Client: The target is a flavin reductase from Micromonospora, possibly just one domain of it: MSRPRRVETPYPDPGTPEAHVPRRPGWECAGCGLDWPCLDRRRRLLAEYAGNRIALAVLLASYMMDALAERPDLPAAGLRTRFLSWLPRRF

My starting design is an 82-residue minibinder: MNVDFKNATVEDLDRLWKERPKEMFEAMLPIMRKTREKLESSPGMSGNEAFLEALRELKIPKRIYKRMMKLFKEIFELLVNQ

Computed backbone of the complex, before any changes:
């Protein structure tokens, strides 16, 4: 059994029960089945990128653009909120 | 839209962002995708390192790196504030 890591280090995080990565092209979370990024993934990304707001925003905006292209059936404003609204404005 | 980052000055980027913000955002997308590739392929790399490495791989001149980082922050602030 294998699962991707939430922070992309070479070692699995032993505290992570499931890989919370997006399935493509649907963009549901592979670990919990909810819309990606799920709440667990958001929390972990905020911790990993604490103090590095620009990098986190680059990551999420680039994933949002992929989701826009792969899910043209979904409203664009909804995807923007889903990927970006929870990002910190400053740190 | 084609922004010529290789020849652009900081002043050019300021002007283009002010006058043509949609086109500037679209020009940033390939850089953002490259940054994501670096983050995903290099465990332990910080986001700032990944962005700078993406700029280096795309042969963006170092003289505009600070402005490029600021530009993305400005784009992100706009997107989040709606």
């Amino acid at each position: 059994m294998s699962r991707p890591r939430r922070v992309e280090t070479p070692y699995p995080d032993p505290g992570t029960p499931e890989a919370h990565v997006p399935r493509r092209p649907g963009w549901e979370c592979a670990g919990c089945g909810l819309d990606w990024p799920c709440l667990d993934r958001r929390r972990r990304l905020l911790a990993e990128y604490a103090g590095n707001r620009i990098a986190l925003a680059v990551l999420l905006a680039s994933y949002m653009m992929d989701a826009l292209a792969e899910r043209p059936d979904l409203p664009a404003a909804g995807l923007r909120t889903r990927f970006l609204s929870w990002l910190p404005r400053r740190f | 839209m084609n922004v010529d980052f290789k020849n652009a000055t900081v002043e050019d980027l300021d002007r283009l962002w002010k006058e043509r913000p949609k086109e500037m955002f679209e020009a940033m997308l390939p850089i953002m995708r490259k940054t994501r590739e670096k983050l995903e392929s290099s465990p332990g790399m910080s986001g700032n390192e990944a962005f700078l490495e993406a700029l280096r791989e795309l042969k963006i001149p170092k003289r505009i790196y600070k402005r490029m980082m600021k530009l993305f922050k400005e784009i992100f602030e706009l997107l989040v504030n709606q």

How does it sit?

Consultant: It has no reliably predicted position on the target. All structures and binding effects here are computed, so experiments could show something different.

Client: What do the binder mutations F25W+S41D+F76T+E77Q do?

Consultant: The first two lie in helix 2 and the others in helix 4, with no contacts assignable. The set is predicted to be neutral and the placement remains uncertain, so the starting design stays the parent.

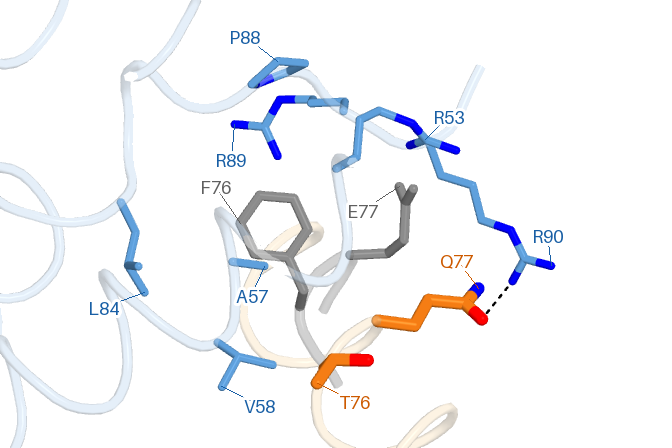
F76T and E77Q near target R53, A57, V58 and L84, with old side chains gray, new ones orange and target residues blue. In every panel, a dashed line is a polar contact in that particular model; a bond that most other predictions lack is treated as absent in the text.

Client: And K73H, in helix 4?

Consultant: K73 has no assignable partner. The variant ranks higher and becomes the parent. The binder now has a defined position, with H73 against target I54. A compact ring may suit that hydrophobic side chain better than a flexible, charged lysine.

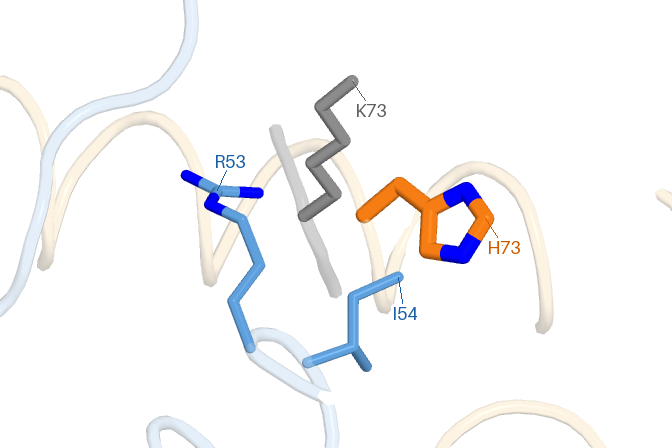
K73H with target R53 and I54.

Client: What about its neighbor, F72Y?

Consultant: F72 rests on target I54 and V58. The mutation is predicted to strengthen binding and is kept. Tyrosine retains both contacts, while binder L39 gains target Y49, binder T35 leaves target V58, and binder R36 loses a hydrogen bond to the backbone of target S62. The added hydroxyl has no evident partner to explain the gain.

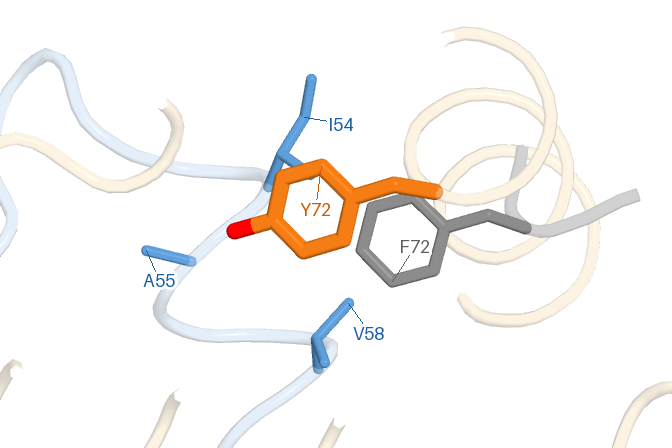
F72Y with target I54, A55 and V58.

Client: How does N48D fare?

Consultant: N48, in helix 3, makes no lasting target contact. This variant is a better predicted binder and becomes the parent. D48 has no partner either. A negative charge near a helix's start can stabilize it, but that is only a guess here.

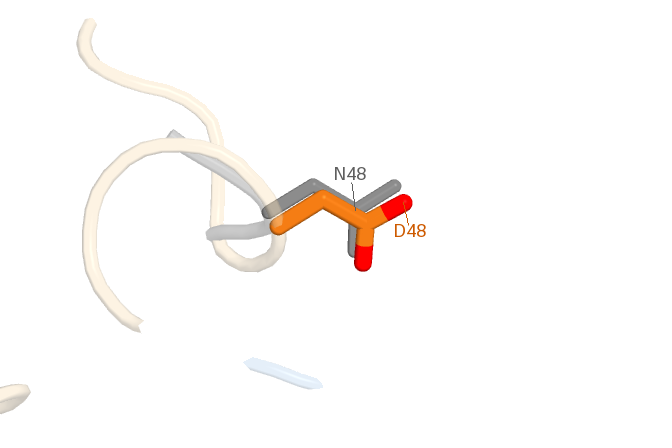
N48D, with no target residue near enough to draw.

Client: And S46G, in the loop before helix 3?

Consultant: S46 just grazes target N52. The variant ranks lower and is dropped. Glycine grazes N52 too, while binder E40 gains target L59 and binder L79 loses target V58. The local contacts offer no clear cause.

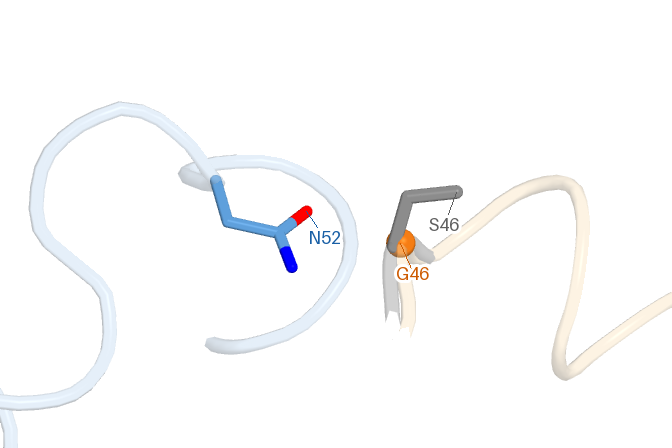
S46G with target N52.

Client: What happens with R36K?

Consultant: From helix 2, R36 lies against target L59 and Y63, hydrogen-bonds to S62 and forms a salt bridge with D66. Lysine is expected to reduce affinity sharply, so the parent stays. The binder no longer has a dependable placement. Charge alone seems insufficient: arginine's longer reach and flat guanidinium can serve several partners at once.

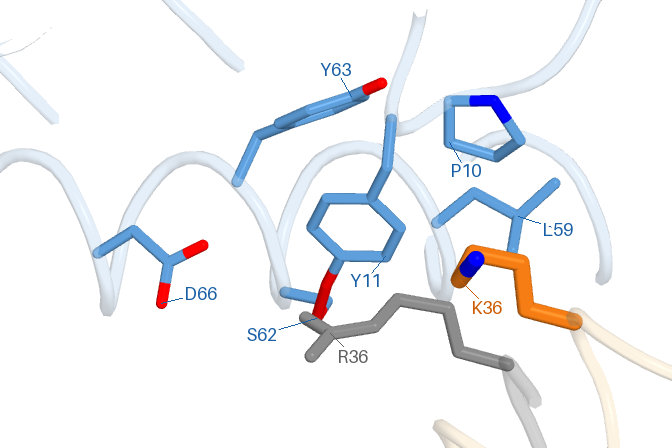
R36K with target L59, S62, Y63 and D66.

Client: And Y72K?

Consultant: Y72 covers target I54 and V58. This is a far poorer predicted binder, also discarded. Its position becomes uncertain, plausibly because a charged chain replaces an aromatic ring on a hydrophobic patch.

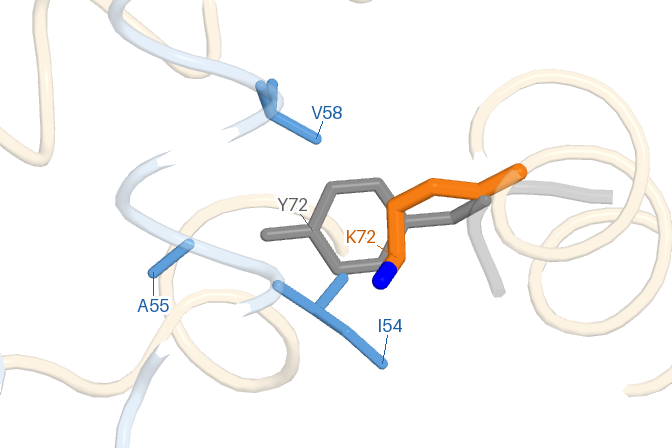
Y72K with target I54, A55 and V58.

Client: What about A8M+Y65H+R67I+E77N?

Consultant: A8 is in a loop and the rest are in helix 4, none steadily touching the target. Together they are predicted to be beneficial, and all carry forward. The new residues make no steady contacts either, but the binder shifts. Its F25 reaches target L68, and its M32 moves from target V58 to S62 and M65. Binder R36 leaves target L59, and binder L39 stops resting against target Y49. The effect looks indirect, and no single mutation can be credited.

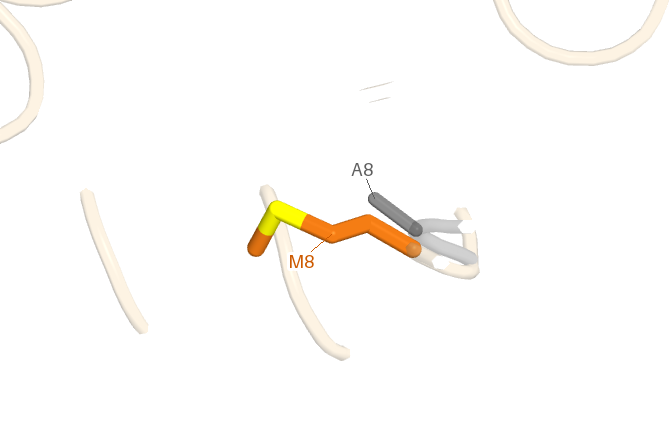
A8M, with the old binder overlaid on the new pose and no target residue near enough to draw.

Client: And G47A, in helix 3?

Consultant: G47 only brushes target A55 and V58. Alanine is expected to enhance affinity and joins the parent. It sits against target V58, while binder L39 gains target A55 and binder M32 leaves target S62. The methyl probably fills a small gap and may steady the helix.

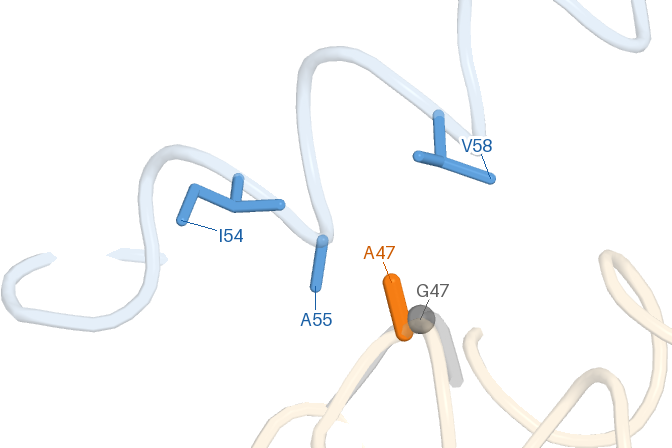
G47A with target I54, A55 and V58.

Client: How about M32L, in helix 2?

Consultant: M32 leans on target M65. The variant ranks far lower and is dropped. Leucine meets target V58 instead, and the binder shifts. Its Y72 and F76 gain target I54 and its A47 backbone bonds to target N52, but its F25 loses target L68 and its L39 loses a backbone hydrogen bond with target Y49. Methionine's unbranched, flexible chain may fit where leucine's cannot.

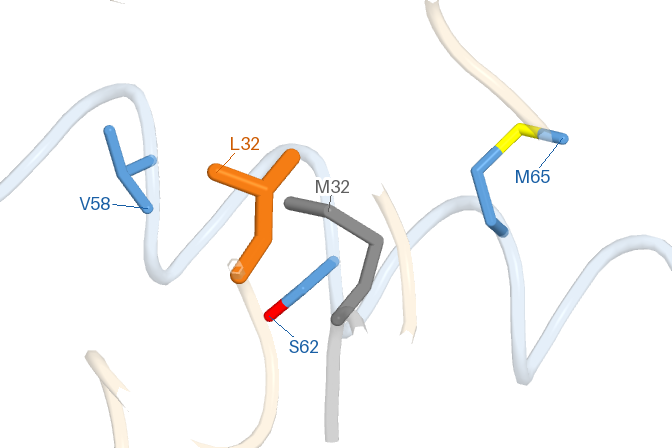
M32L with target V58, S62 and M65.

Client: What does R36A do?

Consultant: In this parent, R36 hydrogen-bonds to the side chain and backbone of target S62, lies against Y63 and pairs with D66, despite the like charge of target R24 nearby. Alanine is predicted to weaken binding greatly and is not kept. No reliable placement remains, as with lysine, suggesting that arginine's network anchors the binder.

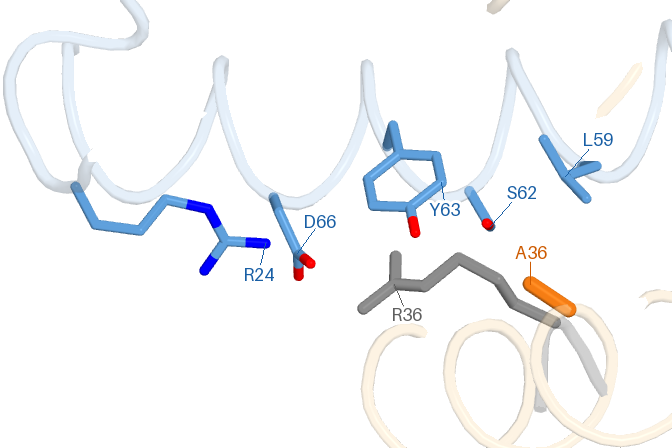
R36A overlaid on the parent's pose, with target R24, S62, Y63 and D66.

Client: And A47V?

Consultant: A47 touches target V58. The variant is a much poorer predicted binder, so alanine stays. Valine reaches target I54 and A55 as well, but binder F25 and M32 lose target L68 and M65. Extra bulk here may lever the other end of the interface away.

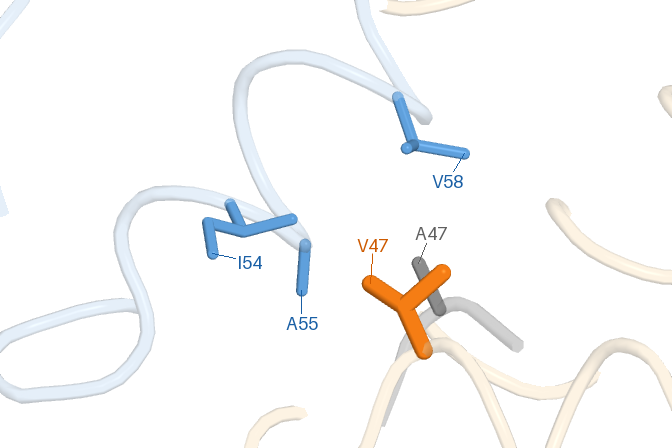
A47V with target I54, A55 and V58.

Client: What about L29V+R36K+F76T+L79R?

Consultant: L29 meets target M65, and R36 holds target S62, Y63 and D66. F76 covers target A57, V58 and A61, while L79 touches target M64 and M65 and makes a backbone hydrogen bond with R80. The set is predicted to be strongly deleterious and is discarded. The binder's position becomes unclear. R36K could suffice, given its earlier result, so the others cannot be judged individually.

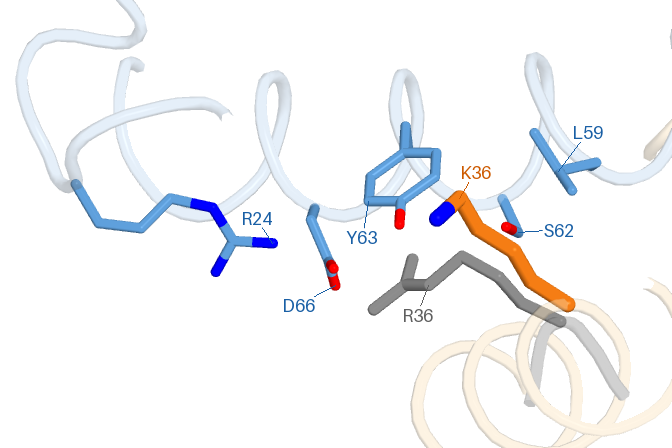
R36K overlaid on the parent's pose, with target R24, S62, Y63 and D66.

Client: And S46G on the present parent?

Consultant: S46 now has no steady target contact. The variant ranks about the same, and the parent stays. Glycine has no partner either, though binder A47 gains target I54. The earlier penalty apparently depends on context.

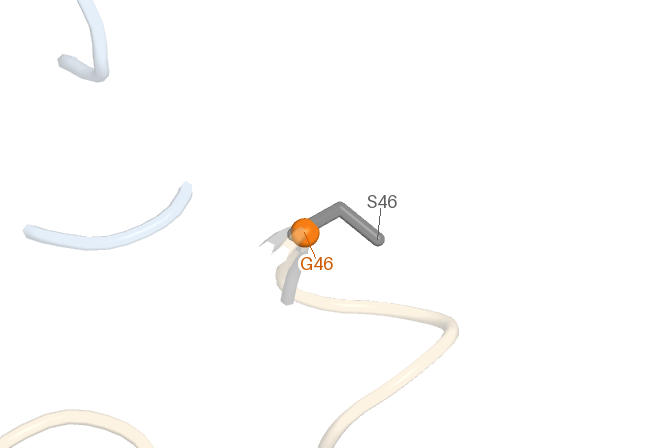
S46G, with no target residue near enough to draw.

Client: How does L39R fare?

Consultant: L39, in helix 2, nestles among target A55, V58 and L59, with a backbone hydrogen bond to Y49. Arginine is expected to reduce affinity severely and is dropped. The binder cannot be placed with confidence, probably because this hydrophobic spot poorly accommodates a large charged group.

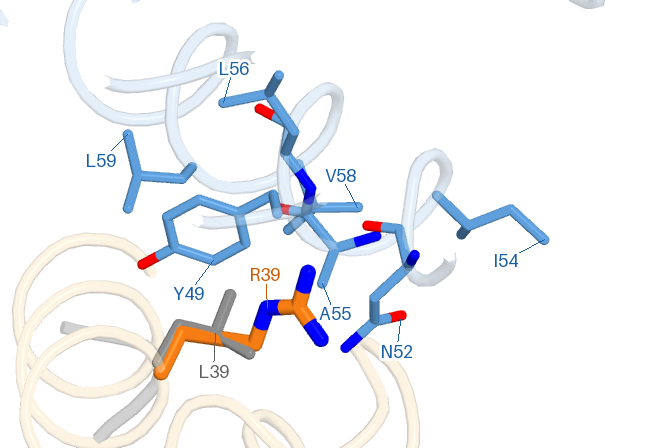
L39R overlaid on the parent's pose, with target Y49, A55, V58 and L59.

Client: And L29A+S41A+I67R+Y72K?

Consultant: L29 touches target M65 and Y72 touches target V58, while S41 and I67 have no steady partners. The variant ranks lower and is not kept. A29 and K72 only skim those partners, and A41 and R67 find none. Binder M32 and R36 gain contacts, but binder G44, I75 and F76 lose target N52, M65 and A61, respectively. Thinner hydrophobic packing is a likely cause, although the loss is milder than with Y72K alone on an earlier parent.

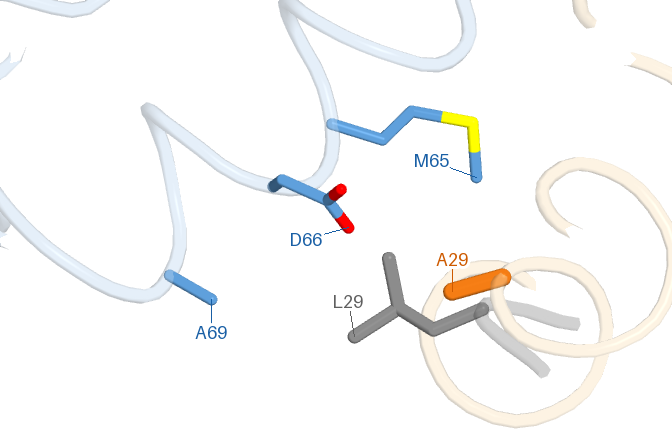
L29A with target M65, D66 and A69.

Client: What about A47P+K59G+Y72F+N77E?

Consultant: A47 and Y72 both meet target V58, while K59, in a loop, and N77 make no lasting contact. The combination is predicted to weaken binding greatly, so the parent stays. P47 spreads over target I54, A55 and V58, F72 keeps V58, and G59 and E77 remain unpartnered. Binder F25 and L39 lose target L68 and L59, and binder L79 loses its bond to target R80. This resembles the crowding suspected with A47V, but proline's share is not isolated.

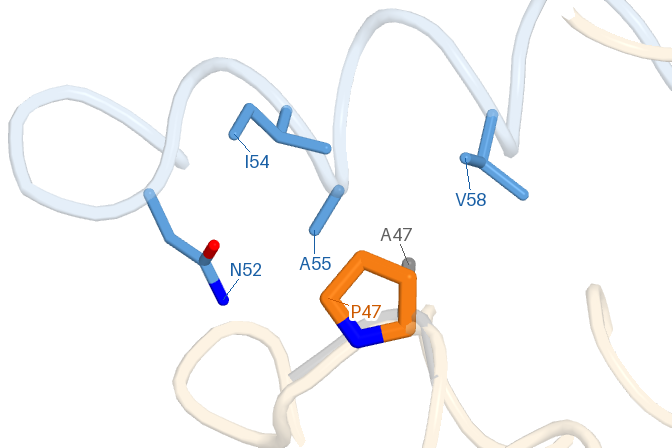
A47P with target N52, I54, A55 and V58.

Client: And K66P, in helix 4?

Consultant: K66 has no steady target contact. The mutation is predicted to be neutral and is not adopted. Proline makes no contact either, and seems tolerated despite its tendency to disrupt helices.

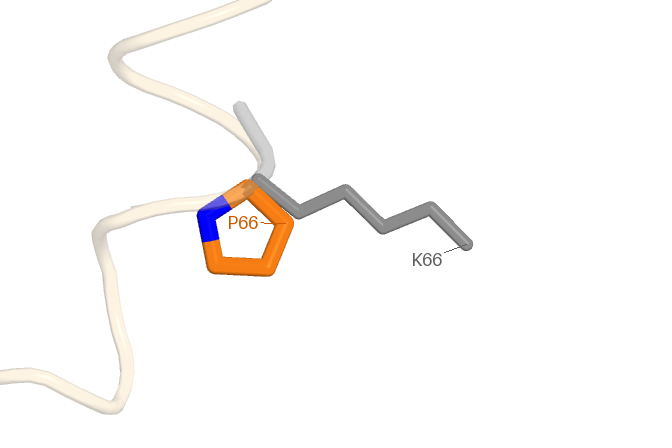
K66P, with no target residue near enough to draw.

Client: Which design is best overall?

Consultant: The one carrying A8M+G47A+N48D+Y65H+R67I+F72Y+K73H+E77N. It ranks far higher than the start and has a confidently predicted interface: MNVDFKNMTVEDLDRLWKERPKEMFEAMLPIMRKTREKLESSPGMSADEAFLEALRELKIPKRIHKIMMKLYHEIFNLLVNQ

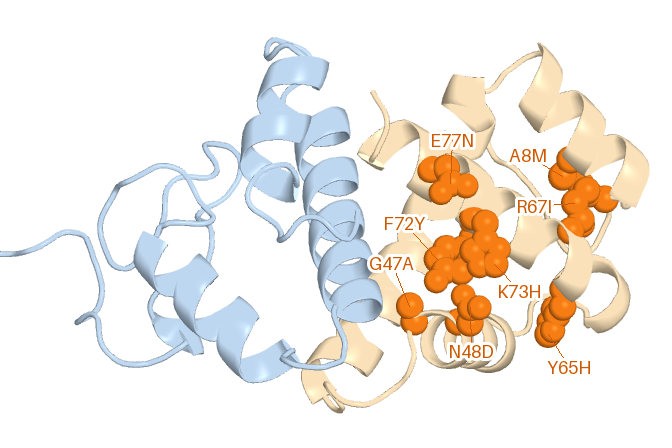
The final complex, with the target pale blue, the binder pale orange and side chains that differ from the start as orange spheres.

Client: So what does this target want from a binder?

Consultant: The predictions favor hydrophobic coverage of the target's helical surface from A55 to L68, with a polar anchor alongside. That anchor is binder R36, engaging target S62, Y63 and D66. Binder R33 adds a salt bridge to target D66, and binder E40 a hydrogen bond to target Y63, though neither is varied here.

Around target V58, they favor leucine at binder position 39, alanine at 47 and an aromatic ring at 72, preferably tyrosine, with F76 nearby. Binder F25, L29, M32, I75 and L79 surround target M65, and the backbone of binder loop residues 43 to 45 hydrogen-bonds to target N52.

They disfavor lysine or alanine at binder position 36, positive charge at 39 or 72, leucine at 32 and more bulk than alanine at 47. Extra local contacts are no guarantee of better predicted binding when the rest of the interface loosens.